The target is an SDR family NAD(P)-dependent oxidoreductase from Bacteroides fragilis.

Target sequence: MKYAVVTGGTSGMGLGVAKMLVSKGYYVFATYIGPDFTEHVANFKAIKTDQTNREEVYRFINYVKSKTDHLDCLHCNAGMSIRKSFTEYTDKDWDMMMEVTVNSHYIMCRESFPIIPDGSRILFTGSQMGVLPM

Starting binder sequence: DDELEIFFSIVIDPDKGIIRLKILIDLPEGKKIRVEEEYPLSEFSLDILKSAVDIAKDELRAFKKAYS

Predicted complex (target, then binder):
Amino acid sequence: MKYAVVTGGTSGMGLGVAKMLVSKGYYVFATYIGPDFTEHVANFKAIKTDQTNREEVYRFINYVKSKTDHLDCLHCNAGMSIRKSFTEYTDKDWDMMMEVTVNSHYIMCRESFPIIPDGSRILFTGSQMGVLPM
Amino acid sequence: DDELEIFFSIVIDPDKGIIRLKILIDLPEGKKIRVEEEYPLSEFSLDILKSAVDIAKDELRAFKKAYS
Repeated sequence: MKYAVVTGGTSGMGLGVAKMLVSKGYYVFATYIGPDFTEHVANFKAIKTDQTNREEVYRFINYVKSKTDHLDCLHCNAGMSIRKSFTEYTDKDWDMMMEVTVNSHYIMCRESFPIIPDGSRILFTGSQMGVLPM
Repeated sequence: DDELEIFFSIVIDPDKGIIRLKILIDLPEGKKIRVEEEYPLSEFSLDILKSAVDIAKDELRAFKKAYS
């Protein structure tokens, strides 16, 4: 069984990527926020994880490590867009966006690195650059 | 049109043993901030990541001063 993580994997592009990975024989762990995810997707586990909260990020990746001794794909899809005018954008807005987009994903990469097989590590990221072609 | 949009990408290339970090910020008037860094995996850390993020933040602050 191949295992993957898709952050923000219960909606939009993230869910699309997660379902594509499932169709290719992966078991997918996904983070999400908001209302409970209730869609039935085979070989898929959605775990509510606020990626502005490092304790929740550690809990998520430790859960993944408790279920598999190898992680074949880490897709850092979760992002945060703040729709404000340039002059209204605050340092707090920046710090929160960077915590989700950058810091949380660094933690996931670092903590999962010991279980990523040599020659099979794959990391896909971005909100505007899209997912690499499959 | 005046809204901030930030793109972040981390890509690990295990065959080369490197990590690539990209931060792109779309600014008003078609301006862009680009922080593009490449590190050996053995040297990548939260401190290095924070430094790259701080560069982008400092450039954004400089643009805000010039824009007003």

All structures and effects on binding described here are inferred by computation, and none has been measured.

What happens with P14→A, in a loop of the binder?

Prediction: The mutation is computed to be favorable and is carried forward. P14 has no steady contact with the target, whereas A14 just brushes target F113, and nearby binder I12 gains packing against target F124. The alanine contact is so light that the benefit may instead come from removing the proline ring, which restricts the backbone.

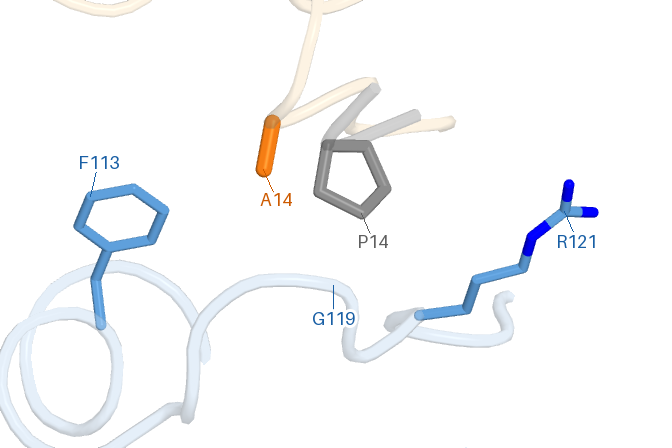
P14→A, with the old side chain in gray, the new one in orange, and target F113, G119 and R121 in blue. Throughout, dashed lines are the polar contacts of just the one model drawn; some don't hold up in repeat predictions, and the text doesn't count them.

How does F44→L, which trades an aromatic ring for an aliphatic side chain in a binder loop, affect the design?

Prediction: The exchange is computed to be about neutral, so the best design so far keeps F44. Both residues rest against target Y106 and hydrogen-bond to it through their backbone. Leucine apparently supplies enough nonpolar surface to stand in for the ring.

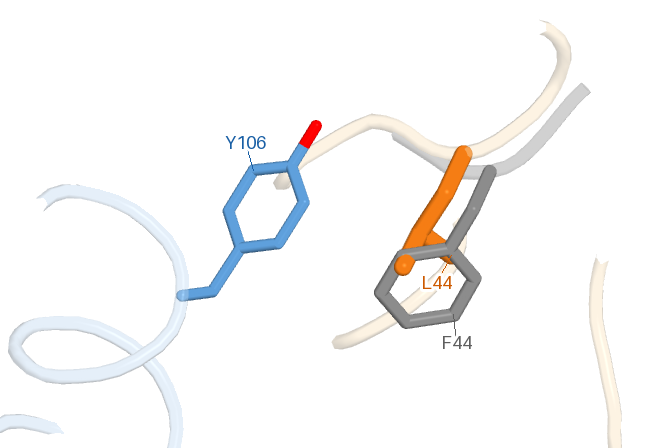
F44→L beside target Y106.

What does K57→S do in the binder's helix?

Prediction: It is computed to be unfavorable, and K57 stays. The lysine lies against target D91 and W94 and forms a salt bridge with target D95. The mutant cannot be placed reliably on the target. Serine is short and uncharged, so it probably replaces neither the packing of lysine's long carbon chain nor the pairing of its charged tip.

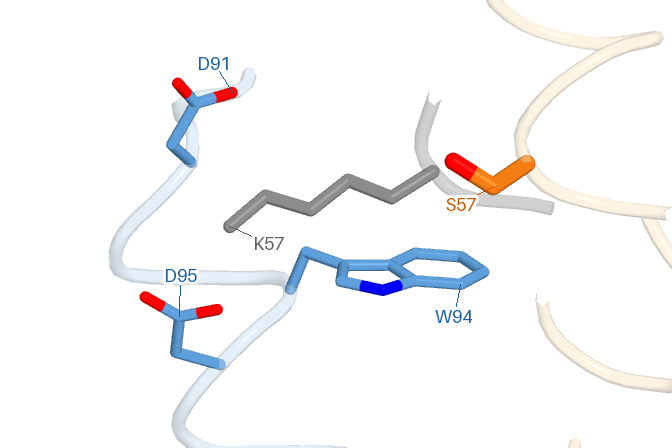
K57→S with target D91, W94 and D95.

How does the design respond to E5→F, in its first strand?

Prediction: This mutation is computed to be unfavorable and is dropped. E5 only grazes target Q128, M129 and L132. F5 packs against Q128, but binder I12 loses its contact with target F124. A ring laid against a polar glutamine may be poor compensation for that nonpolar contact.

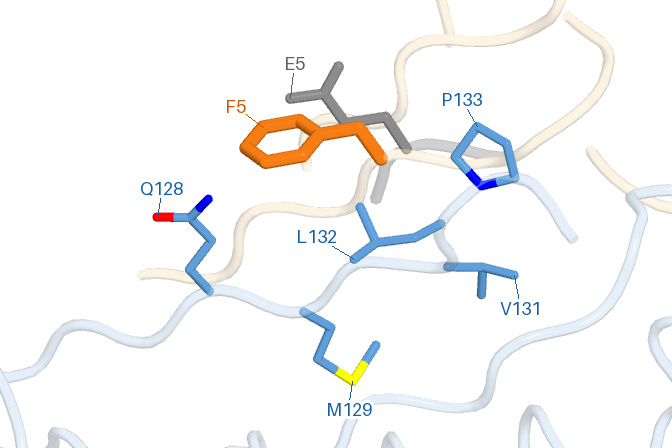
E5→F with target Q128, M129, V131, L132 and P133.

What follows from I10→V, which removes one carbon from a side chain in the same strand?

Prediction: The result is computed to be unfavorable, leaving I10 in place. The isoleucine packs against target F124, while the valine mutant has no dependable modelled position. Valine may lose some nonpolar contact while offering no new kind of interaction in return.

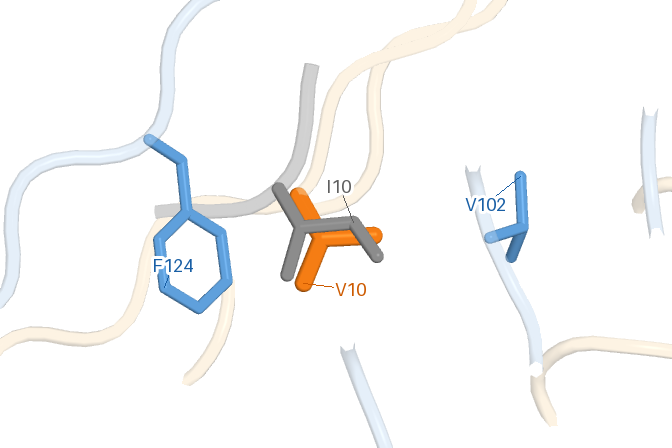
I10→V, with the mutant laid onto the earlier design's pose, near target V102 and F124.

What is the combined effect of E3→Y/L46→K, in a binder loop and the helix respectively?

Prediction: Together they are computed to be favorable, and the double mutant becomes the best design so far. E3 makes only glancing contact with target K84 and S85, whereas Y3 lies against target S81 and R83 and hydrogen-bonds to R83. K46 preserves the leucine's packing with target Y106, adds target V102 and hydrogen-bonds to target N103, as suits a long carbon chain with a polar end.

The binder also shifts on the target. Binder L4 gains packing and a backbone hydrogen bond with target I82, and binder D2 moves its backbone bond from target F86 to S85. Binder F8 loses target V102, and binder I10 loses target F124. Because the mutations arrive together, neither can take the credit alone.

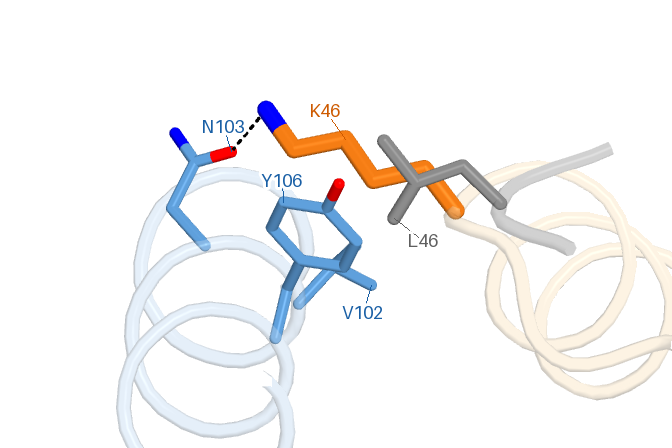
L46→K, with the old binder laid onto the new pose, beside target V102, N103 and Y106.

What comes of S9→N, a swap between polar residues in the binder's first strand?

Prediction: The swap is computed to be strongly unfavorable, so S9 remains. Serine sits against target N77, while asparagine instead hydrogen-bonds to target H75 and the backbone of target C76. These contacts do not explain so large a setback, but they show that new hydrogen bonds need not improve a design.

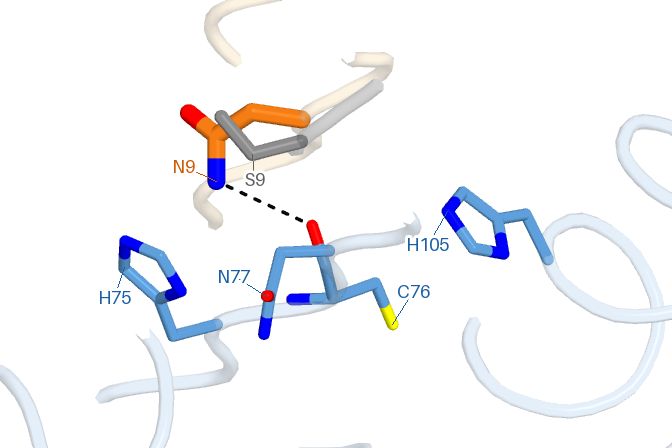
S9→N among target H75, C76, N77 and H105.

How does the binder fare with I6→S/S45→F, one in its first strand and one in a loop?

Prediction: The pair is computed to be highly unfavorable, and neither mutation is kept. I6 pairs its backbone with target M80 and nestles among target M80, I82, W94 and M98, while S45 hardly meets target Y106. No trustworthy arrangement emerges for the mutant complex. Putting a small polar serine into that hydrophobic cluster is a plausible cause, although its effect cannot be separated from that of F45.

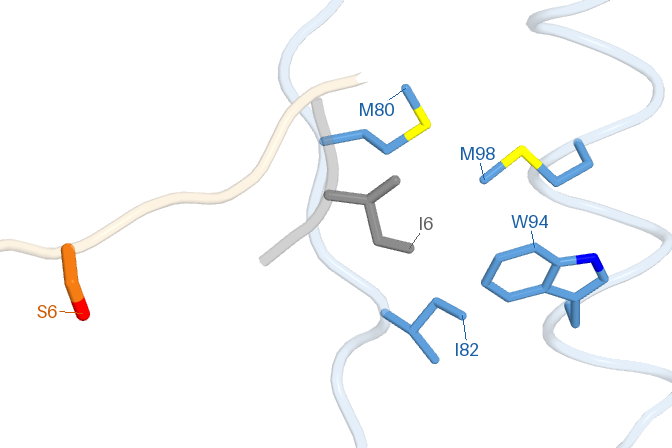
I6→S, with the mutant laid onto the earlier design's pose, among target M80, I82, W94 and M98.

What if K46→D reverses a charge in the binder's helix?

Prediction: The reversal is computed to be very unfavorable, and K46 is retained. D46 forms a salt bridge with target R110 but gives up the packing with target V102 and Y106 and the hydrogen bond to target N103. The binder shifts, regaining contacts from its D2 to target F86 and its F8 to target V102, while its L4 loses hold of target I82. One new charge pair seems unable to repay these losses, which suggests that the residue at position 46 influences how the whole binder sits.

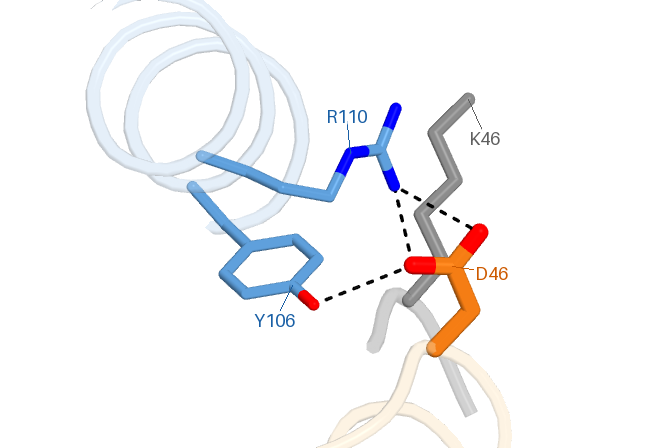
K46→D, with the old binder laid onto the new pose, near target Y106 and R110.

What does shortening an acidic side chain in the first strand, E5→D, do to the design?

Prediction: Computed to be favorable, this mutation joins the best design so far. Both glutamate and aspartate hydrogen-bond to target S81, and farther along the strand binder I12 gains packing with target F113. The shorter side chain may sacrifice less freedom in making the same bond, though the local contacts do not settle the reason.

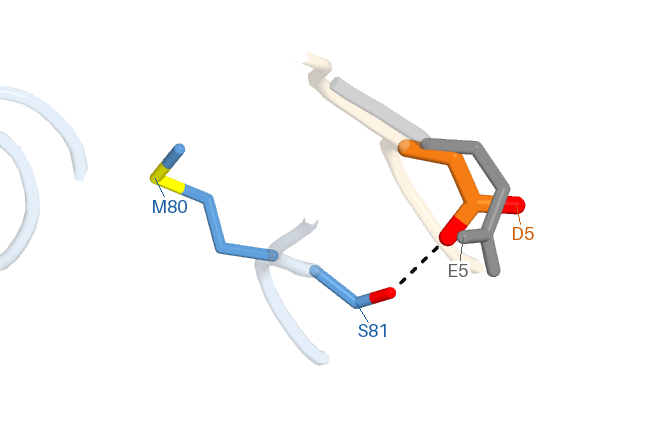
E5→D beside target M80 and S81.

What is the effect of L4→Y at the neighboring binder position?

Prediction: The effect is computed to be strongly unfavorable, so leucine stays. L4 makes backbone hydrogen bonds with target I82 and K84 and fits its side chain against target I82 and Y89. The mutant's placement is uncertain. A larger, more rigid tyrosine may not fit here without disturbing the backbone pairing.

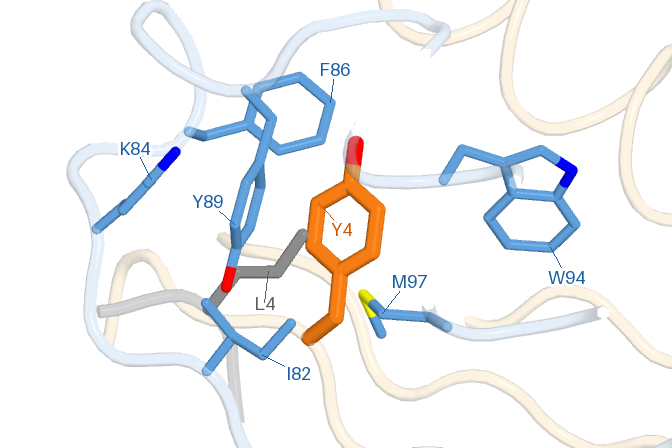
L4→Y with target I82, K84, F86, Y89, W94 and M97.

How does D13→G, at the far end of the binder's first strand, turn out?

Prediction: It is computed to be unfavorable by a wide margin and is discarded. D13 has only faint contact with target D72, yet the glycine mutant finds no well-defined position on the target. The contacts do not account for this. One possibility is that glycine's flexibility loosens the end of the strand.

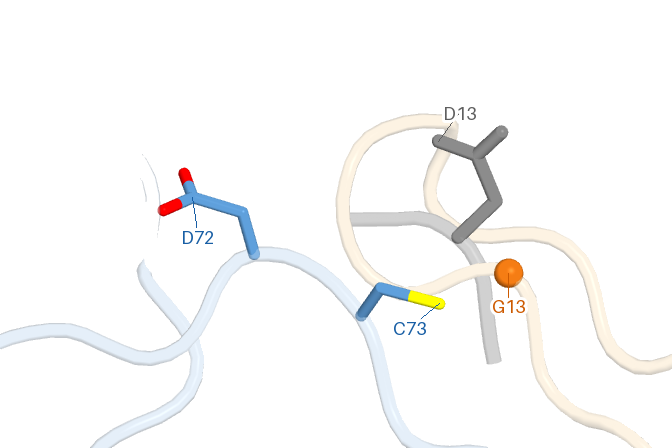
D13→G, with the mutant laid onto the earlier design's pose, near target D72 and C73.

What happens when A56→G takes a methyl group off the binder's helix?

Prediction: This change is computed to be highly unfavorable, and A56 is kept. Alanine presses against target W94, which glycine scarcely reaches, and binder L4 also loses its backbone bond to target K84. The methyl probably fills a small space beside the tryptophan, and glycine may weaken the helix as well.

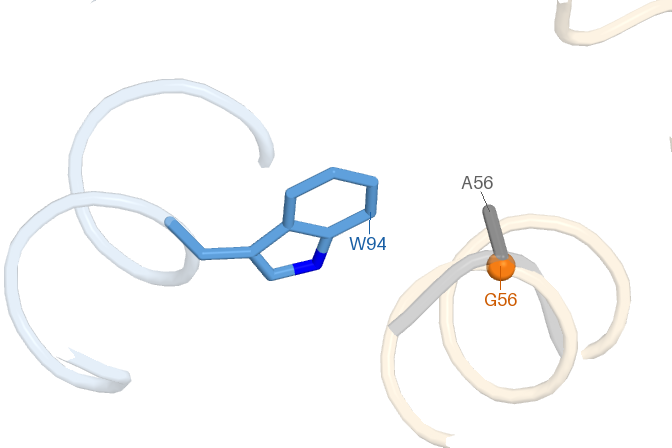
A56→G next to target W94.

And what about A56→S, which adds a hydroxyl group at that position?

Prediction: Serine is also computed to be strongly unfavorable, so alanine again remains. Where A56 packs against target W94, the mutant gives no reliable picture of the interface. A hydroxyl may be too polar or too bulky for the spot. Taken with the glycine result, this points to a close fit for a small, nonpolar residue that favors a helix.

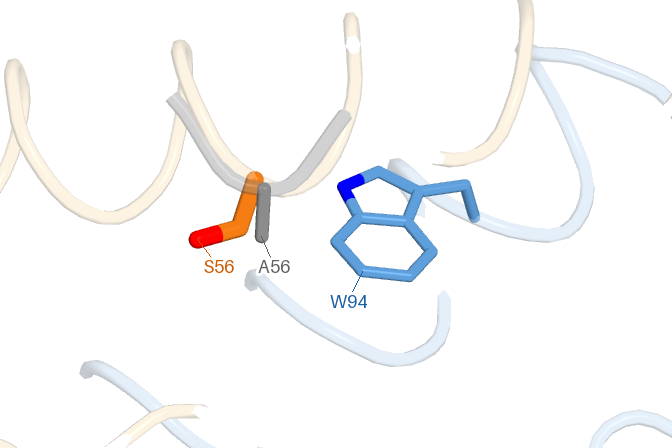
A56→S, with the mutant laid onto the earlier design's pose, next to target W94.

How does K64→W, farther along the binder's helix, play out?

Prediction: The substitution is computed to be very unfavorable and is not adopted. K64 lies along target F86 and T87 and hydrogen-bonds to the backbone of target T87 and Y89. With tryptophan, the binder cannot be positioned with any certainty. Its rigid rings presumably cannot reproduce the way a flexible lysine reaches those backbone groups.

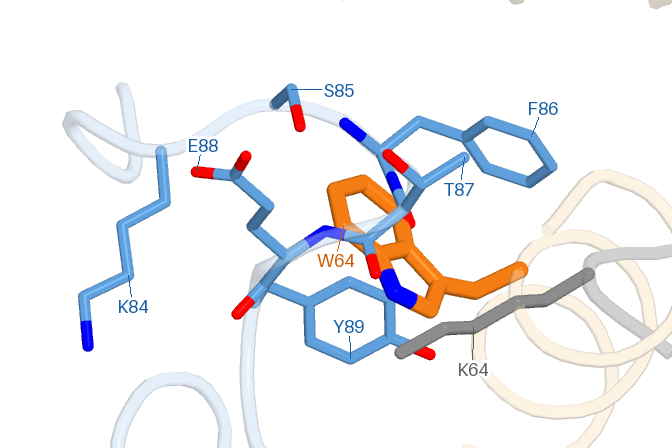
K64→W, with the mutant laid onto the earlier design's pose, beside target residues K84 through Y89.

What results from L41→Y/V53→L, which enlarges one side chain in a binder loop and another in the helix?

Prediction: The combination is computed to be strongly unfavorable, and the best design so far is unchanged. L41 contacts target F113 and I122, and V53 contacts target W94 and M98. How the double mutant would sit is unresolved. Either replacement could crowd an occupied hydrophobic patch, but the blame cannot be assigned to one of them.

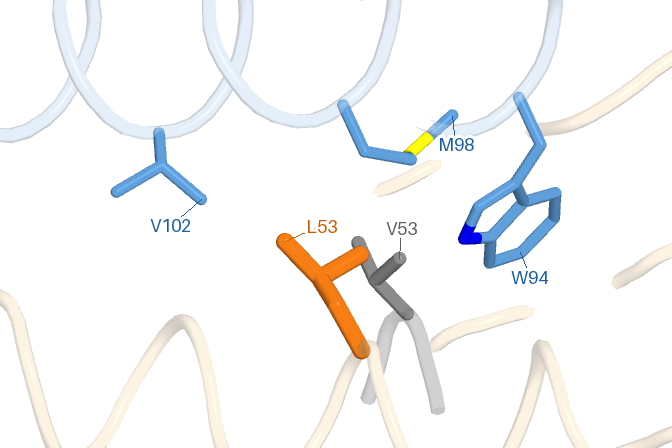
V53→L with target W94, M98 and V102.

What does I10→T do by placing a hydroxyl group in the binder's first strand?

Prediction: Threonine is computed to be favorable and is kept. I10 packs against target H105 and C109 and pairs its backbone with target C76. T10 lets go of C109 but retains the other contacts and adds a hydrogen bond to H105. Nearby, binder S9 exchanges packing for a hydrogen bond with target N77, and binder F8 loses its backbone bond to H105.

Threonine is about the size of valine, which is computed to be unfavorable here, so the benefit likely comes from giving the histidine a polar partner. The comparison is imperfect, because the valine mutant precedes the binder's shift on the target.

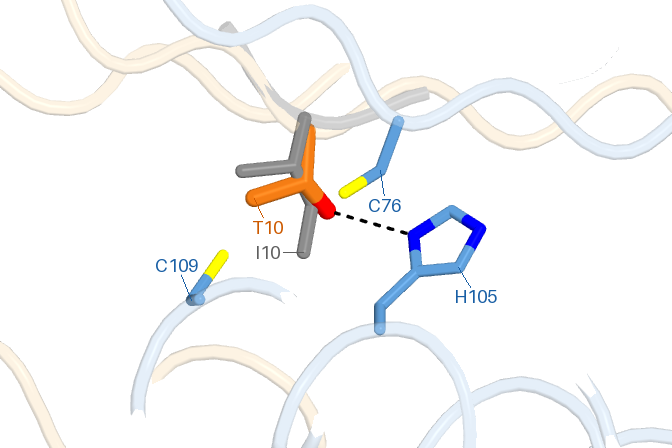
I10→T with target C76, H105 and C109.

The best design overall carries E3→Y/E5→D/I10→T/P14→A/L46→K. Relative to the start, this set is computed to be strongly favorable, and the interface is predicted with confidence.

Final binder sequence: DDYLDIFFSTVIDADKGIIRLKILIDLPEGKKIRVEEEYPLSEFSKDILKSAVDIAKDELRAFKKAYS

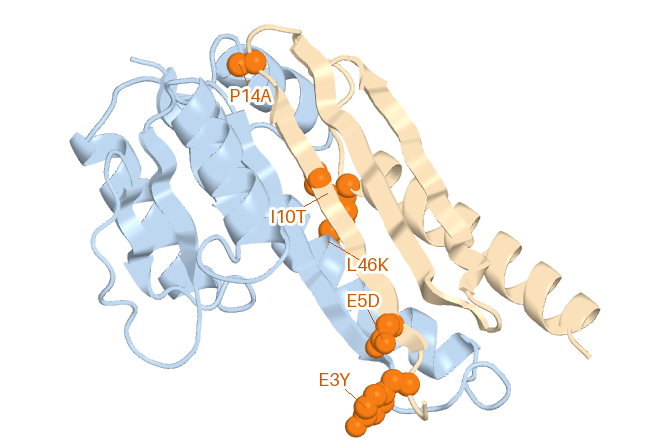
The whole final complex, with the target in pale blue, the binder in pale orange and the side chains that differ from the start as orange spheres.

Against this target, the predictions favor a binder whose first strand and adjoining loop pair with the target's backbone, from binder L4 at target I82 and K84 to binder A14 at target D72. Along this stretch, binder L4 and I6 supply aliphatic side chains around target I82, and binder I12 meets the hydrophobic patch of target L74, C109, F113 and I116. Short polar residues suit binder positions 5, 9 and 10, where aspartate, serine and threonine hydrogen-bond to target S81, N77 and H105. Alanine is preferred to proline at position 14.

On the helix, the predictions favor closely fitted nonpolar residues around target W94, with alanine at binder position 56 flanked by V53 and L60. Lysines suit binder positions 46, 57 and 64, each combining packing with a polar interaction, to target N103, D95 and the Y89 backbone respectively. In the binder's loops, position 44 accepts phenylalanine or leucine, at least before the shift, while Y3 is supported only in combination with K46.

The changes predicted to be worth avoiding in the binder are aromatic replacements at positions 4, 5 and 64, glycine at 13 or 56, serine at 56 or 57, asparagine at 9, valine at 10 and aspartate at 46, along with the pairs I6→S/S45→F and L41→Y/V53→L.